# An antibody interface with a Pseudomonas toxin 44 domain

The binder covered a mixed surface on the bacterial toxin 44 domain-containing protein from Pseudomonas, where helices bearing aromatic, aliphatic and charged side chains lay beside a loop rich in tryptophan and phenylalanine. Variants of an antibody Fv were compared in turn with the baseline, meaning the best design so far. All structures were predicted, and every effect came from comparing modelled interfaces rather than from measurement.

Target sequence: MPVPKNPPGVSVESNMREAQSKKNFFSKGGTSFLFSWFYTKVRNRGAWDYKQQGGDYEAFGNLNYGACGTAAGISAEVLLRGAGWAQVRAGTGKPEYGSWWFNAPYGDDPRDQQWIKKGIEYAKFLGY

Starting Fv: VH: QVQLVQSGAEVKKPGSSVKVSCKASGYTFTSYLIHWVRQAPGQGLEWIGVIDPKNGKTAYNQKFKGRATITADKSTSTAYMELSSLRSEDTAVYYCARLDDPIWDPDDLIDVWGQGTLVTVSS VL: QIQLTQSPSSLSASVGDRVTITCSASSSVDFLYWYQQKPGKAPKAWIYKASILASGVPSRFSGSGSGTDYTLTISSLQPEDFATYYCQQNGGGTVTFGGGTKVEIK

The two are predicted to dock like this:
Amino acid sequence: MPVPKNPPGVSVESNMREAQSKKNFFSKGGTSFLFSWFYTKVRNRGAWDYKQQGGDYEAFGNLNYGACGTAAGISAEVLLRGAGWAQVRAGTGKPEYGSWWFNAPYGDDPRDQQWIKKGIEYAKFLGY
Amino acid sequence: QVQLVQSGAEVKKPGSSVKVSCKASGYTFTSYLIHWVRQAPGQGLEWIGVIDPKNGKTAYNQKFKGRATITADKSTSTAYMELSSLRSEDTAVYYCARLDDPIWDPDDLIDVWGQGTLVTVSS
Amino acid sequence: QIQLTQSPSSLSASVGDRVTITCSASSSVDFLYWYQQKPGKAPKAWIYKASILASGVPSRFSGSGSGTDYTLTISSLQPEDFATYYCQQNGGGTVTFGGGTKVEIK
């Protein structure tokens, strides 16, 4: 499997460790604090929105979202639907992408969904 | 300013059908799902189904599959729920609601309900 | 189909009491919501995603939980908290409500 180009000094494994530590930190405060933290990282212009550092990093950004979401304990359904929700809200969805509520690709670009799934699988392979 | 305004109360005979309307205003109708929920007198909330007004896609509670039909008219920003083969146990208040809660953004946690439509099924 | 079981189905408590309502899901859910409904009125969203208070909800309300077990807590019950509270989830593209918990004052 080709590994997507990553920004200098950034690793998905380091980001996954951060996500897992936040899962543990927020476990007593409930999952909504964890989800809010994760969204702050991955939303448009967040610290983990790697597309903003260059278009060549879009695939890495999607992989990182899937891997780190899984390391944070967020379900695949939430991660995939959430990406679709964000795509629709940004106005970049297309009719052939469907709707975030119903079925894949949840209103998201199918290519982005593929990278997210690879990130999810990678994190699960590593034992997250 | 976001509103869902429903059609008025109806009295129906068993075996007939009812169609309740839900007119949306104050937002882009095609950007949010419309759900239908009912509540029989003294009972809890029961989800009927949902429509995406942009493309007309629907999903239903299995209990109502075959009897409920949810539609939307983009030109009038109006959703409809039709329930056929009415029985006395279908007597309820019927709500439309925008429950399309954002997955991530807490600032979009805005739930909008219609005022409800009483449907009474009696002979 | 995920089923939501609320407990208790009703309760009566004094002003100032701490009240806890539970919602148990038949399998793990990602997002659990709470609604408040007063007689003759449509339900109002009360707590989003297990623990986020809707706008205008008093700070005496809190929500917690994950997976299958969720709670709504009122730290000091007030007369205006008389209502029925429903939990709700929307996993798998369908919506499920709990059976409701009626909270009565006194």

Numbering is sequential along each chain, and antibody residues are labelled heavy or light.

## CDR-H3 and its neighbouring loops

The first design combined heavy Asp100 to Glu, light Phe31 to Tyr and light Gly93 to Pro, and predicted affinity decreased. Neither this variant nor the starting Fv could be placed reliably on the target, so contacts could not explain the difference. The starting Fv remained the baseline.

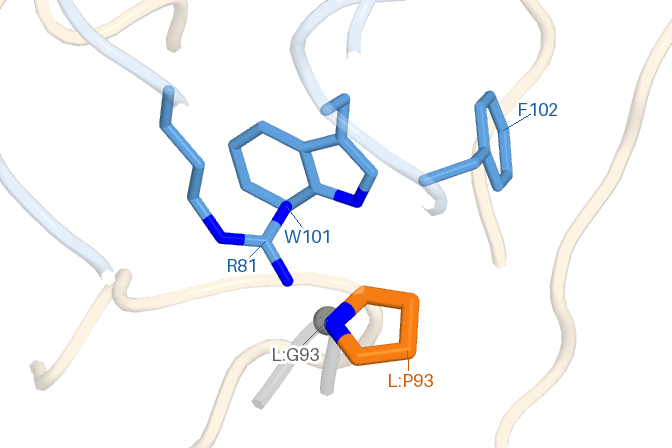
Light Gly93 to Pro is shown with target Arg81, Trp101 and Phe102, with the old side chain gray, the new one orange and target residues blue. Dashes in these pictures mark polar contacts in a single prediction; the text goes by what most predictions agree on, which may be fewer bonds.

With heavy Pro102 to Gly, in CDR-H3, computed binding went up sharply. The antibody now adopted a well-defined pose, although the glycine itself only brushed target Trp85. Proline restricts the backbone and glycine frees it, so the mutation probably let the loop reach a shape that suited the helices. This design became the baseline.

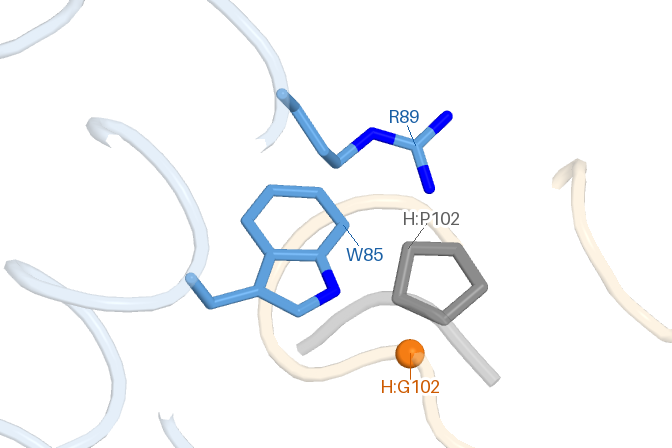
Heavy Pro102 to Gly is shown with target Trp85 and Arg89.

## Around target Glu77, Trp101 and Phe102

Heavy Lys57 to Glu, in CDR-H2, was paired with light Gly91 to Gln, in CDR-L3, and the predicted effect was positive. Heavy residue 57 rested against target Phe102 before and after its charge reversal, while the glutamine turned a marginal contact with target Glu77 into close packing. Either the altered charge or the added packing could have been responsible. Both mutations were carried forward.

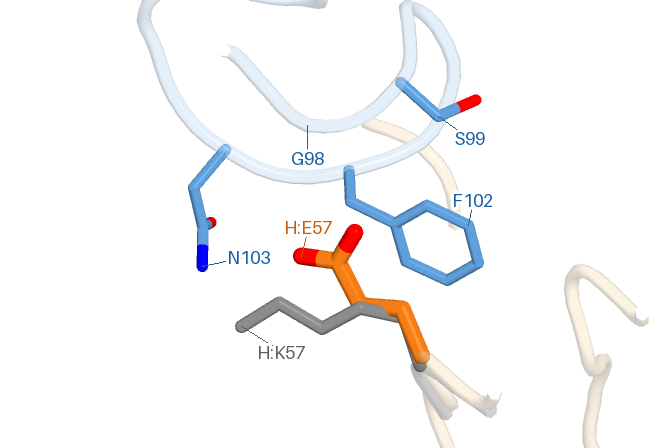
Heavy Lys57 to Glu appears beside target Gly98, Ser99, Phe102 and Asn103.

Light Asn90 to Gly with light Gly92 to Arg lowered predicted affinity. Removing the asparagine side chain left little of its contact with target Trp101, whereas the arginine preserved the backbone hydrogen bond to target Glu77. Target Trp101 also lost packing from heavy Asp101 and a hydrogen bond from the light Gly93 backbone. Heavy Trp47 now met that ring, and the heavy Asp101 backbone bonded to target Trp85, but these gains apparently did not compensate. The baseline stood.

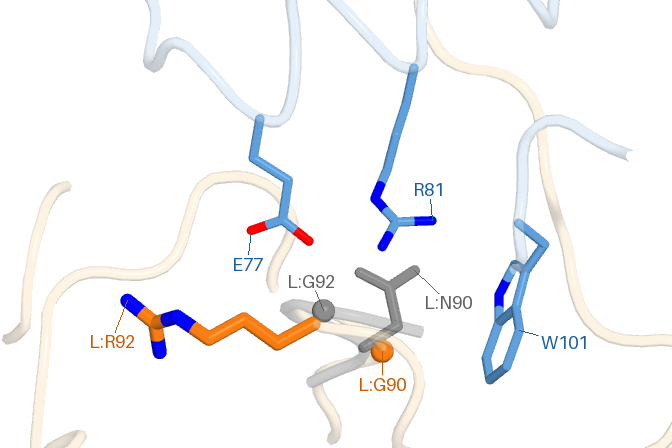
Light Gly92 to Arg and light Asn90 to Gly are drawn with target Glu77, Arg81 and Trp101.

When heavy Glu57 to Arg was combined with light Ser51 to Trp, computed binding went down. The arginine lay against target Phe102 as the glutamate had. In CDR-L2, the tryptophan exchanged the serine's faint contact with target Ser32 for packing against target Gly29 and Gly30. A positive charge at heavy 57 may have been unfavourable, consistent with the earlier lysine, but the bulky tryptophan could equally have been the cause. Neither mutation was kept.

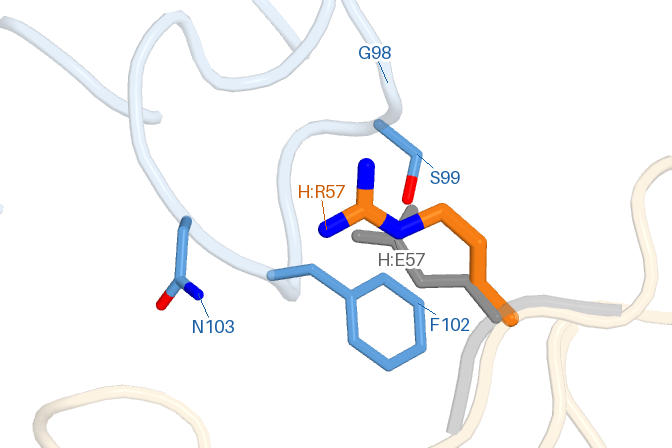
Heavy Glu57 to Arg is shown near target Gly98, Ser99, Phe102 and Asn103.

## The helical face and its rim

Heavy Asp101 to Tyr and heavy Ile103 to Pro together left predicted affinity essentially unchanged. The aspartate had lain against target Trp100 and Trp101, but the tyrosine only grazed the former. The proline kept the isoleucine's contacts with target Gly82, Trp85 and Trp100 and lost target Arg81. Heavy Trp104 gave up its hydrogen bond to the target Gly82 backbone, while light Ser51 gained one to target Ser32, perhaps offsetting the losses. The baseline was retained.

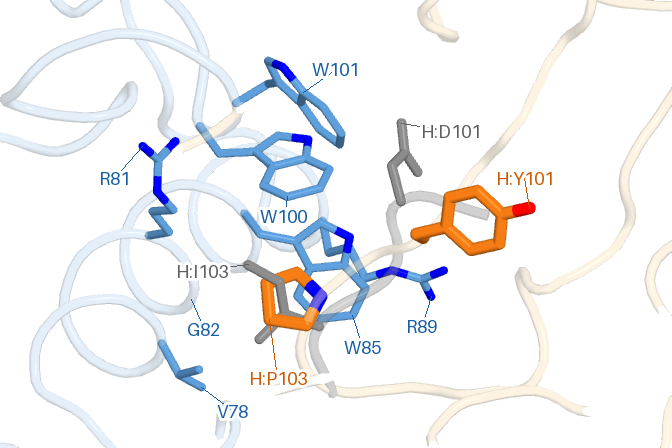
Heavy Ile103 to Pro and heavy Asp101 to Tyr appear with target Val78, Arg81, Gly82, Trp85, Arg89, Trp100 and Trp101.

For light Asp30 to Thr with light Gln91 to Tyr, the predicted effect was strongly negative. The threonine, in CDR-L1, still touched target Val78 but lacked the aspartate's hydrogen bond to target Ser75, and neighbouring light Phe31 lost its contact with target Val78. The tyrosine met target Glu77 much as the glutamine had. The lost contacts pointed to CDR-L1, although a penalty from the larger ring could not be excluded. The pair was discarded.

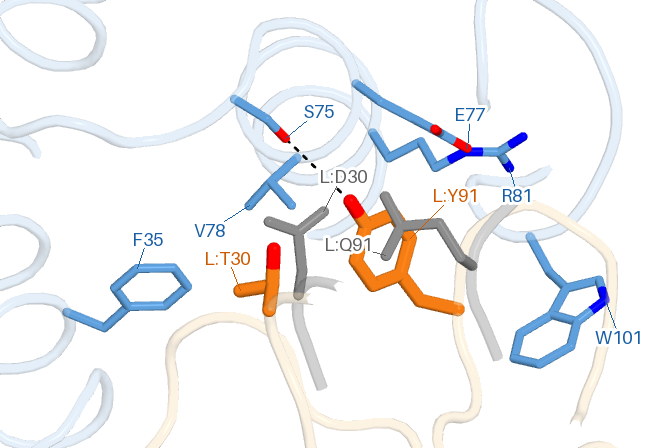
Light Asp30 to Thr and light Gln91 to Tyr are shown with target Phe35, Ser75, Glu77, Val78, Arg81 and Trp101.

A design carrying heavy Asp101 to Glu, heavy Ile103 to Pro and heavy Trp104 to Phe held computed binding about level. The glutamate only skimmed target Trp100 and Trp101, the proline kept the isoleucine's partners, and heavy Asp52 gained packing against target Ser99. The phenylalanine lost target Ile74, Leu79 and the hydrogen bond to Gly82, yet still sat among target Phe35, Phe38, Tyr39, Tyr65, Val78, Gly82 and Trp85. A smaller aromatic ring thus seemed adequate for this largely hydrophobic pocket. The baseline did not change.

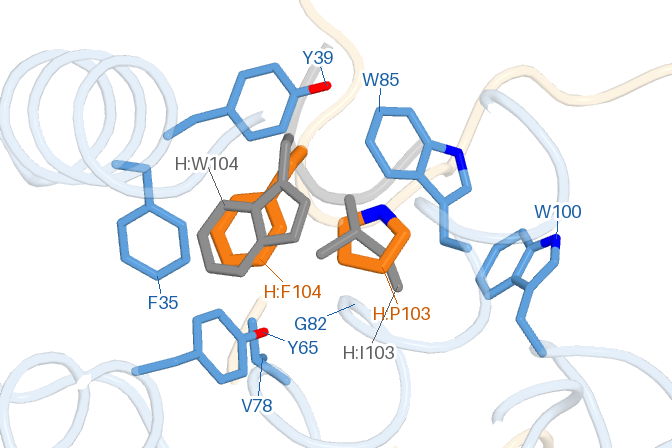
Heavy Trp104 to Phe and heavy Ile103 to Pro are drawn among target Phe35, Tyr39, Tyr65, Val78, Gly82, Trp85 and Trp100.

Heavy Ile103 to Tyr, made alongside light Gly92 to Arg, decreased predicted affinity greatly. The tyrosine added target Val78 to the isoleucine's contacts, and the arginine kept the backbone bond to target Glu77. Heavy Ser31 and Tyr32 reached target Arg89 and heavy Asp52 settled against target Ser99, while heavy Asp101 parted from target Trp101. These changes, mostly gains, did not explain the drop, and the design was set aside.

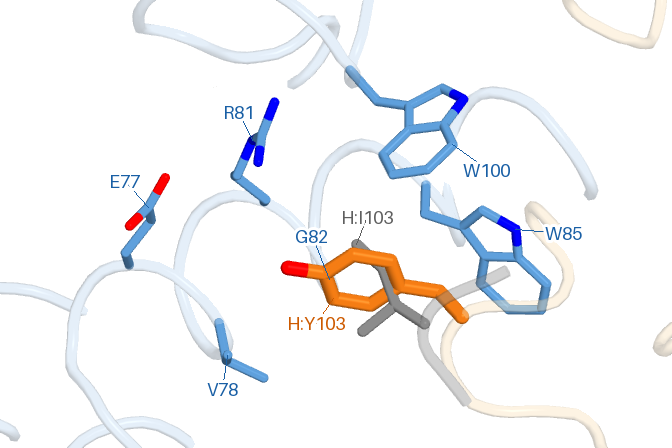
Heavy Ile103 to Tyr is shown with target Glu77, Val78, Arg81, Gly82, Trp85 and Trp100.

On its own, heavy Asp108 to Gly had a neutral predicted effect. Neither residue made a lasting contact with the target from this CDR-H3 position, and the loss of a hydrogen bond between heavy Asp52 and target Ser99 carried no evident cost. The aspartate stayed in the baseline.

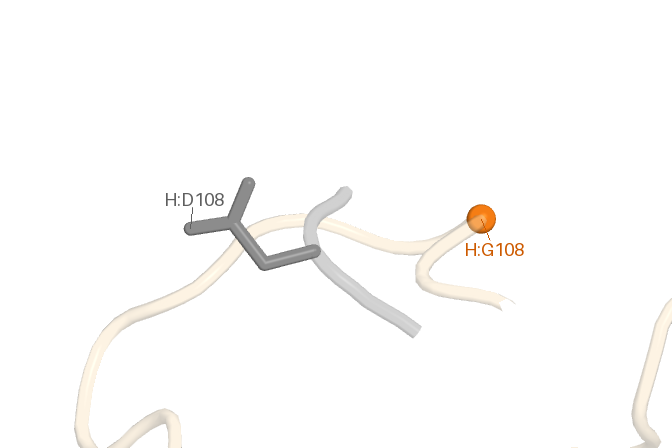
Heavy Asp108 to Gly is shown with the old binder laid onto the new pose and no target residue close enough to draw.

Heavy Ile103 to Pro, heavy Pro106 to Phe and light Gln91 to Lys were introduced together, and predicted affinity increased. Heavy Pro106 had made no stable contact, whereas the phenylalanine lay against target Phe35 and Ser36. Heavy Pro103 preserved the isoleucine's contacts, and the lysine traded packing against target Glu77 for glancing contact with it and target Ser75. Heavy Trp104 lost its packing with target Tyr65 but now hydrogen-bonded to that residue instead of target Gly82, and light Ser51 bonded to target Ser32. The new aromatic contact was a plausible source of the gain, though no design isolated it. All three mutations entered the baseline.

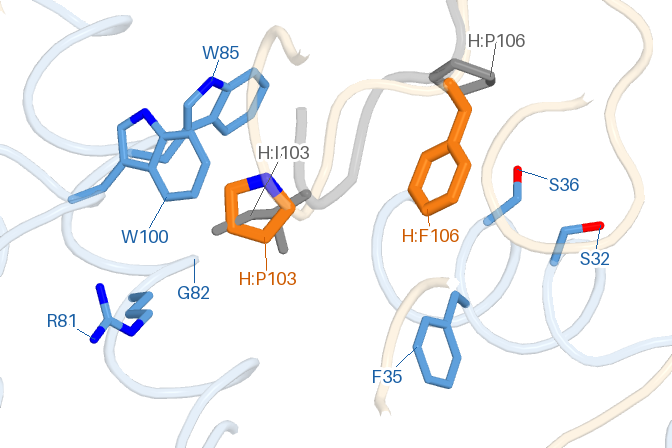
Heavy Ile103 to Pro and heavy Pro106 to Phe appear with target Ser32, Phe35, Ser36, Arg81, Gly82, Trp85 and Trp100.

## CDR-H2 and contacts across the site

After heavy Glu57 to Met and light Lys49 to Thr, computed binding went down. The methionine retained target Phe102 and added target Gly98, and the threonine sat closer against target Ser32 than the lysine had. Packing therefore did not account for the result, and the removal of either charge may have mattered more. Neither mutation was adopted.

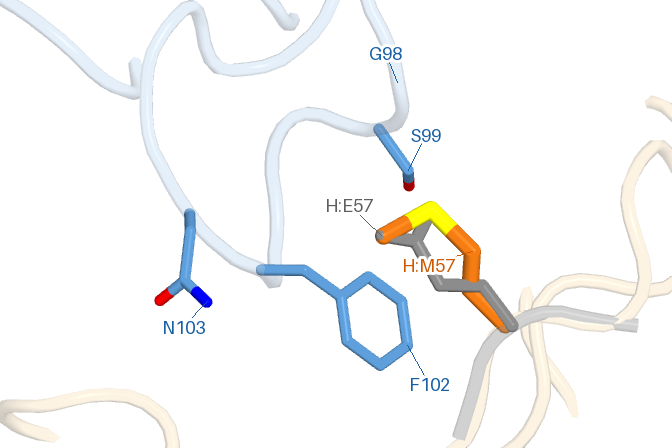
Heavy Glu57 to Met is drawn beside target Gly98, Ser99, Phe102 and Asn103.

The combination of heavy Thr58 to Ile, heavy Trp104 to Val and light Asp30 to Asn had a large negative predicted effect. Of the pocket that had enclosed the tryptophan, the valine reached only target Tyr39, through packing and a backbone hydrogen bond. Heavy residue 58 stayed at the fringe of target Phe102. The asparagine kept target Ser75 and Val78 and replaced a like-charge approach to target Glu77 with a hydrogen bond. Heavy Glu57 also bonded to the target Ser99 backbone, and heavy Asp105 met target Tyr39. The emptied pocket most likely outweighed these gains, and the baseline was kept.

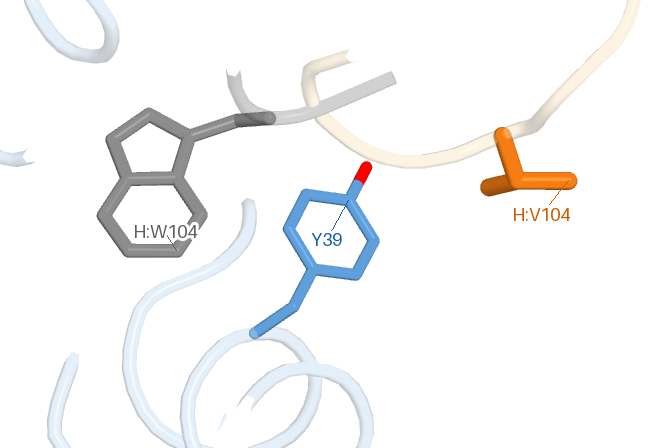
Heavy Trp104 to Val is shown with target Tyr39, with the old binder laid onto the new pose.

With heavy Thr58 to Trp, heavy Asp105 to Tyr and light Gly93 to Glu, predicted affinity decreased steeply. The aspartate had rested on target Trp85 and formed a salt bridge with target Arg89, whereas the tyrosine merely grazed target Ser36. The glutamate kept the backbone bond to target Trp101 and reached target Phe102, which lost its contact with heavy Asp52 and remained only loosely touched by heavy residue 58. The broken salt bridge was a likely, though unisolated, cause. These mutations were not retained.

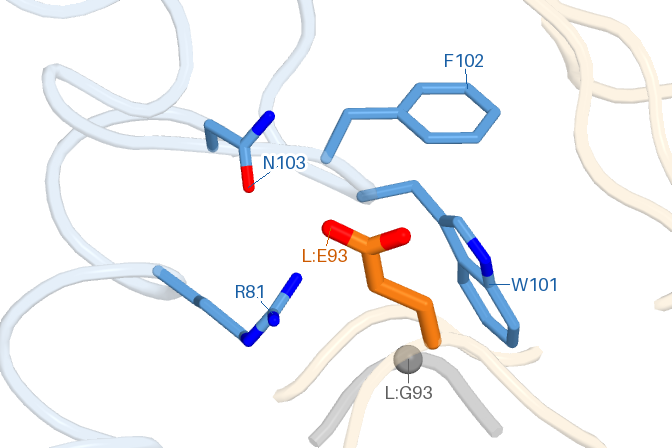
Light Gly93 to Glu appears with target Arg81, Trp101, Phe102 and Asn103.

## The interface as a whole

The best design overall differed from the start by heavy Lys57 to Glu, Pro102 to Gly, Ile103 to Pro and Pro106 to Phe, and by light Gly91 to Lys. Its computed binding was far higher, and its interface was confidently modelled.

Final Fv: VH: QVQLVQSGAEVKKPGSSVKVSCKASGYTFTSYLIHWVRQAPGQGLEWIGVIDPKNGETAYNQKFKGRATITADKSTSTAYMELSSLRSEDTAVYYCARLDDGPWDFDDLIDVWGQGTLVTVSS VL: QIQLTQSPSSLSASVGDRVTITCSASSSVDFLYWYQQKPGKAPKAWIYKASILASGVPSRFSGSGSGTDYTLTISSLQPEDFATYYCQQNKGGTVTFGGGTKVEIK

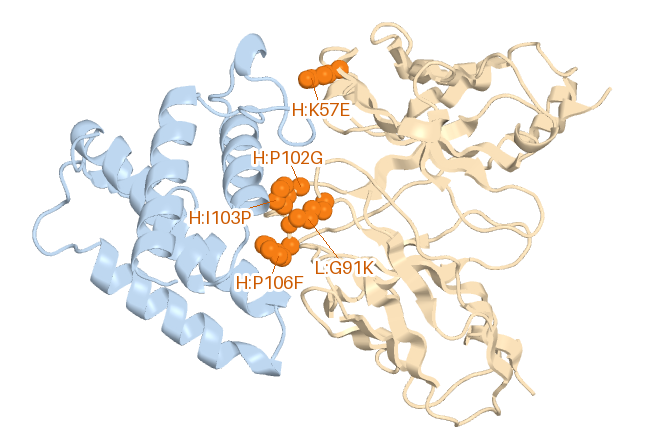
The final complex is shown with the target pale blue, the binder pale orange and the side chains that differ from the start as orange spheres.

On the helices, the predictions favoured a CDR-H3 with glycine at heavy 102 and an aromatic ring, tryptophan or phenylalanine, at heavy 104 to fill the pocket. Around that ring they favoured compact proline or isoleucine at heavy 103, aspartate at heavy 105 facing target Arg89, and phenylalanine at heavy 106 against target Phe35. At the rim, light 30 appeared to need a hydrogen bond to target Ser75.

On the loop, the favoured arrangement enclosed target Trp101 with heavy Leu33, His35 and Val50 and light Asn90 and Val95, and placed glutamate at heavy 57 beside target Phe102. The predictions argued most directly against proline at heavy 102. On the weaker evidence of combined mutations, they also disfavoured a small side chain at heavy 104, tyrosine at heavy 103 or 105, and arginine at light 92.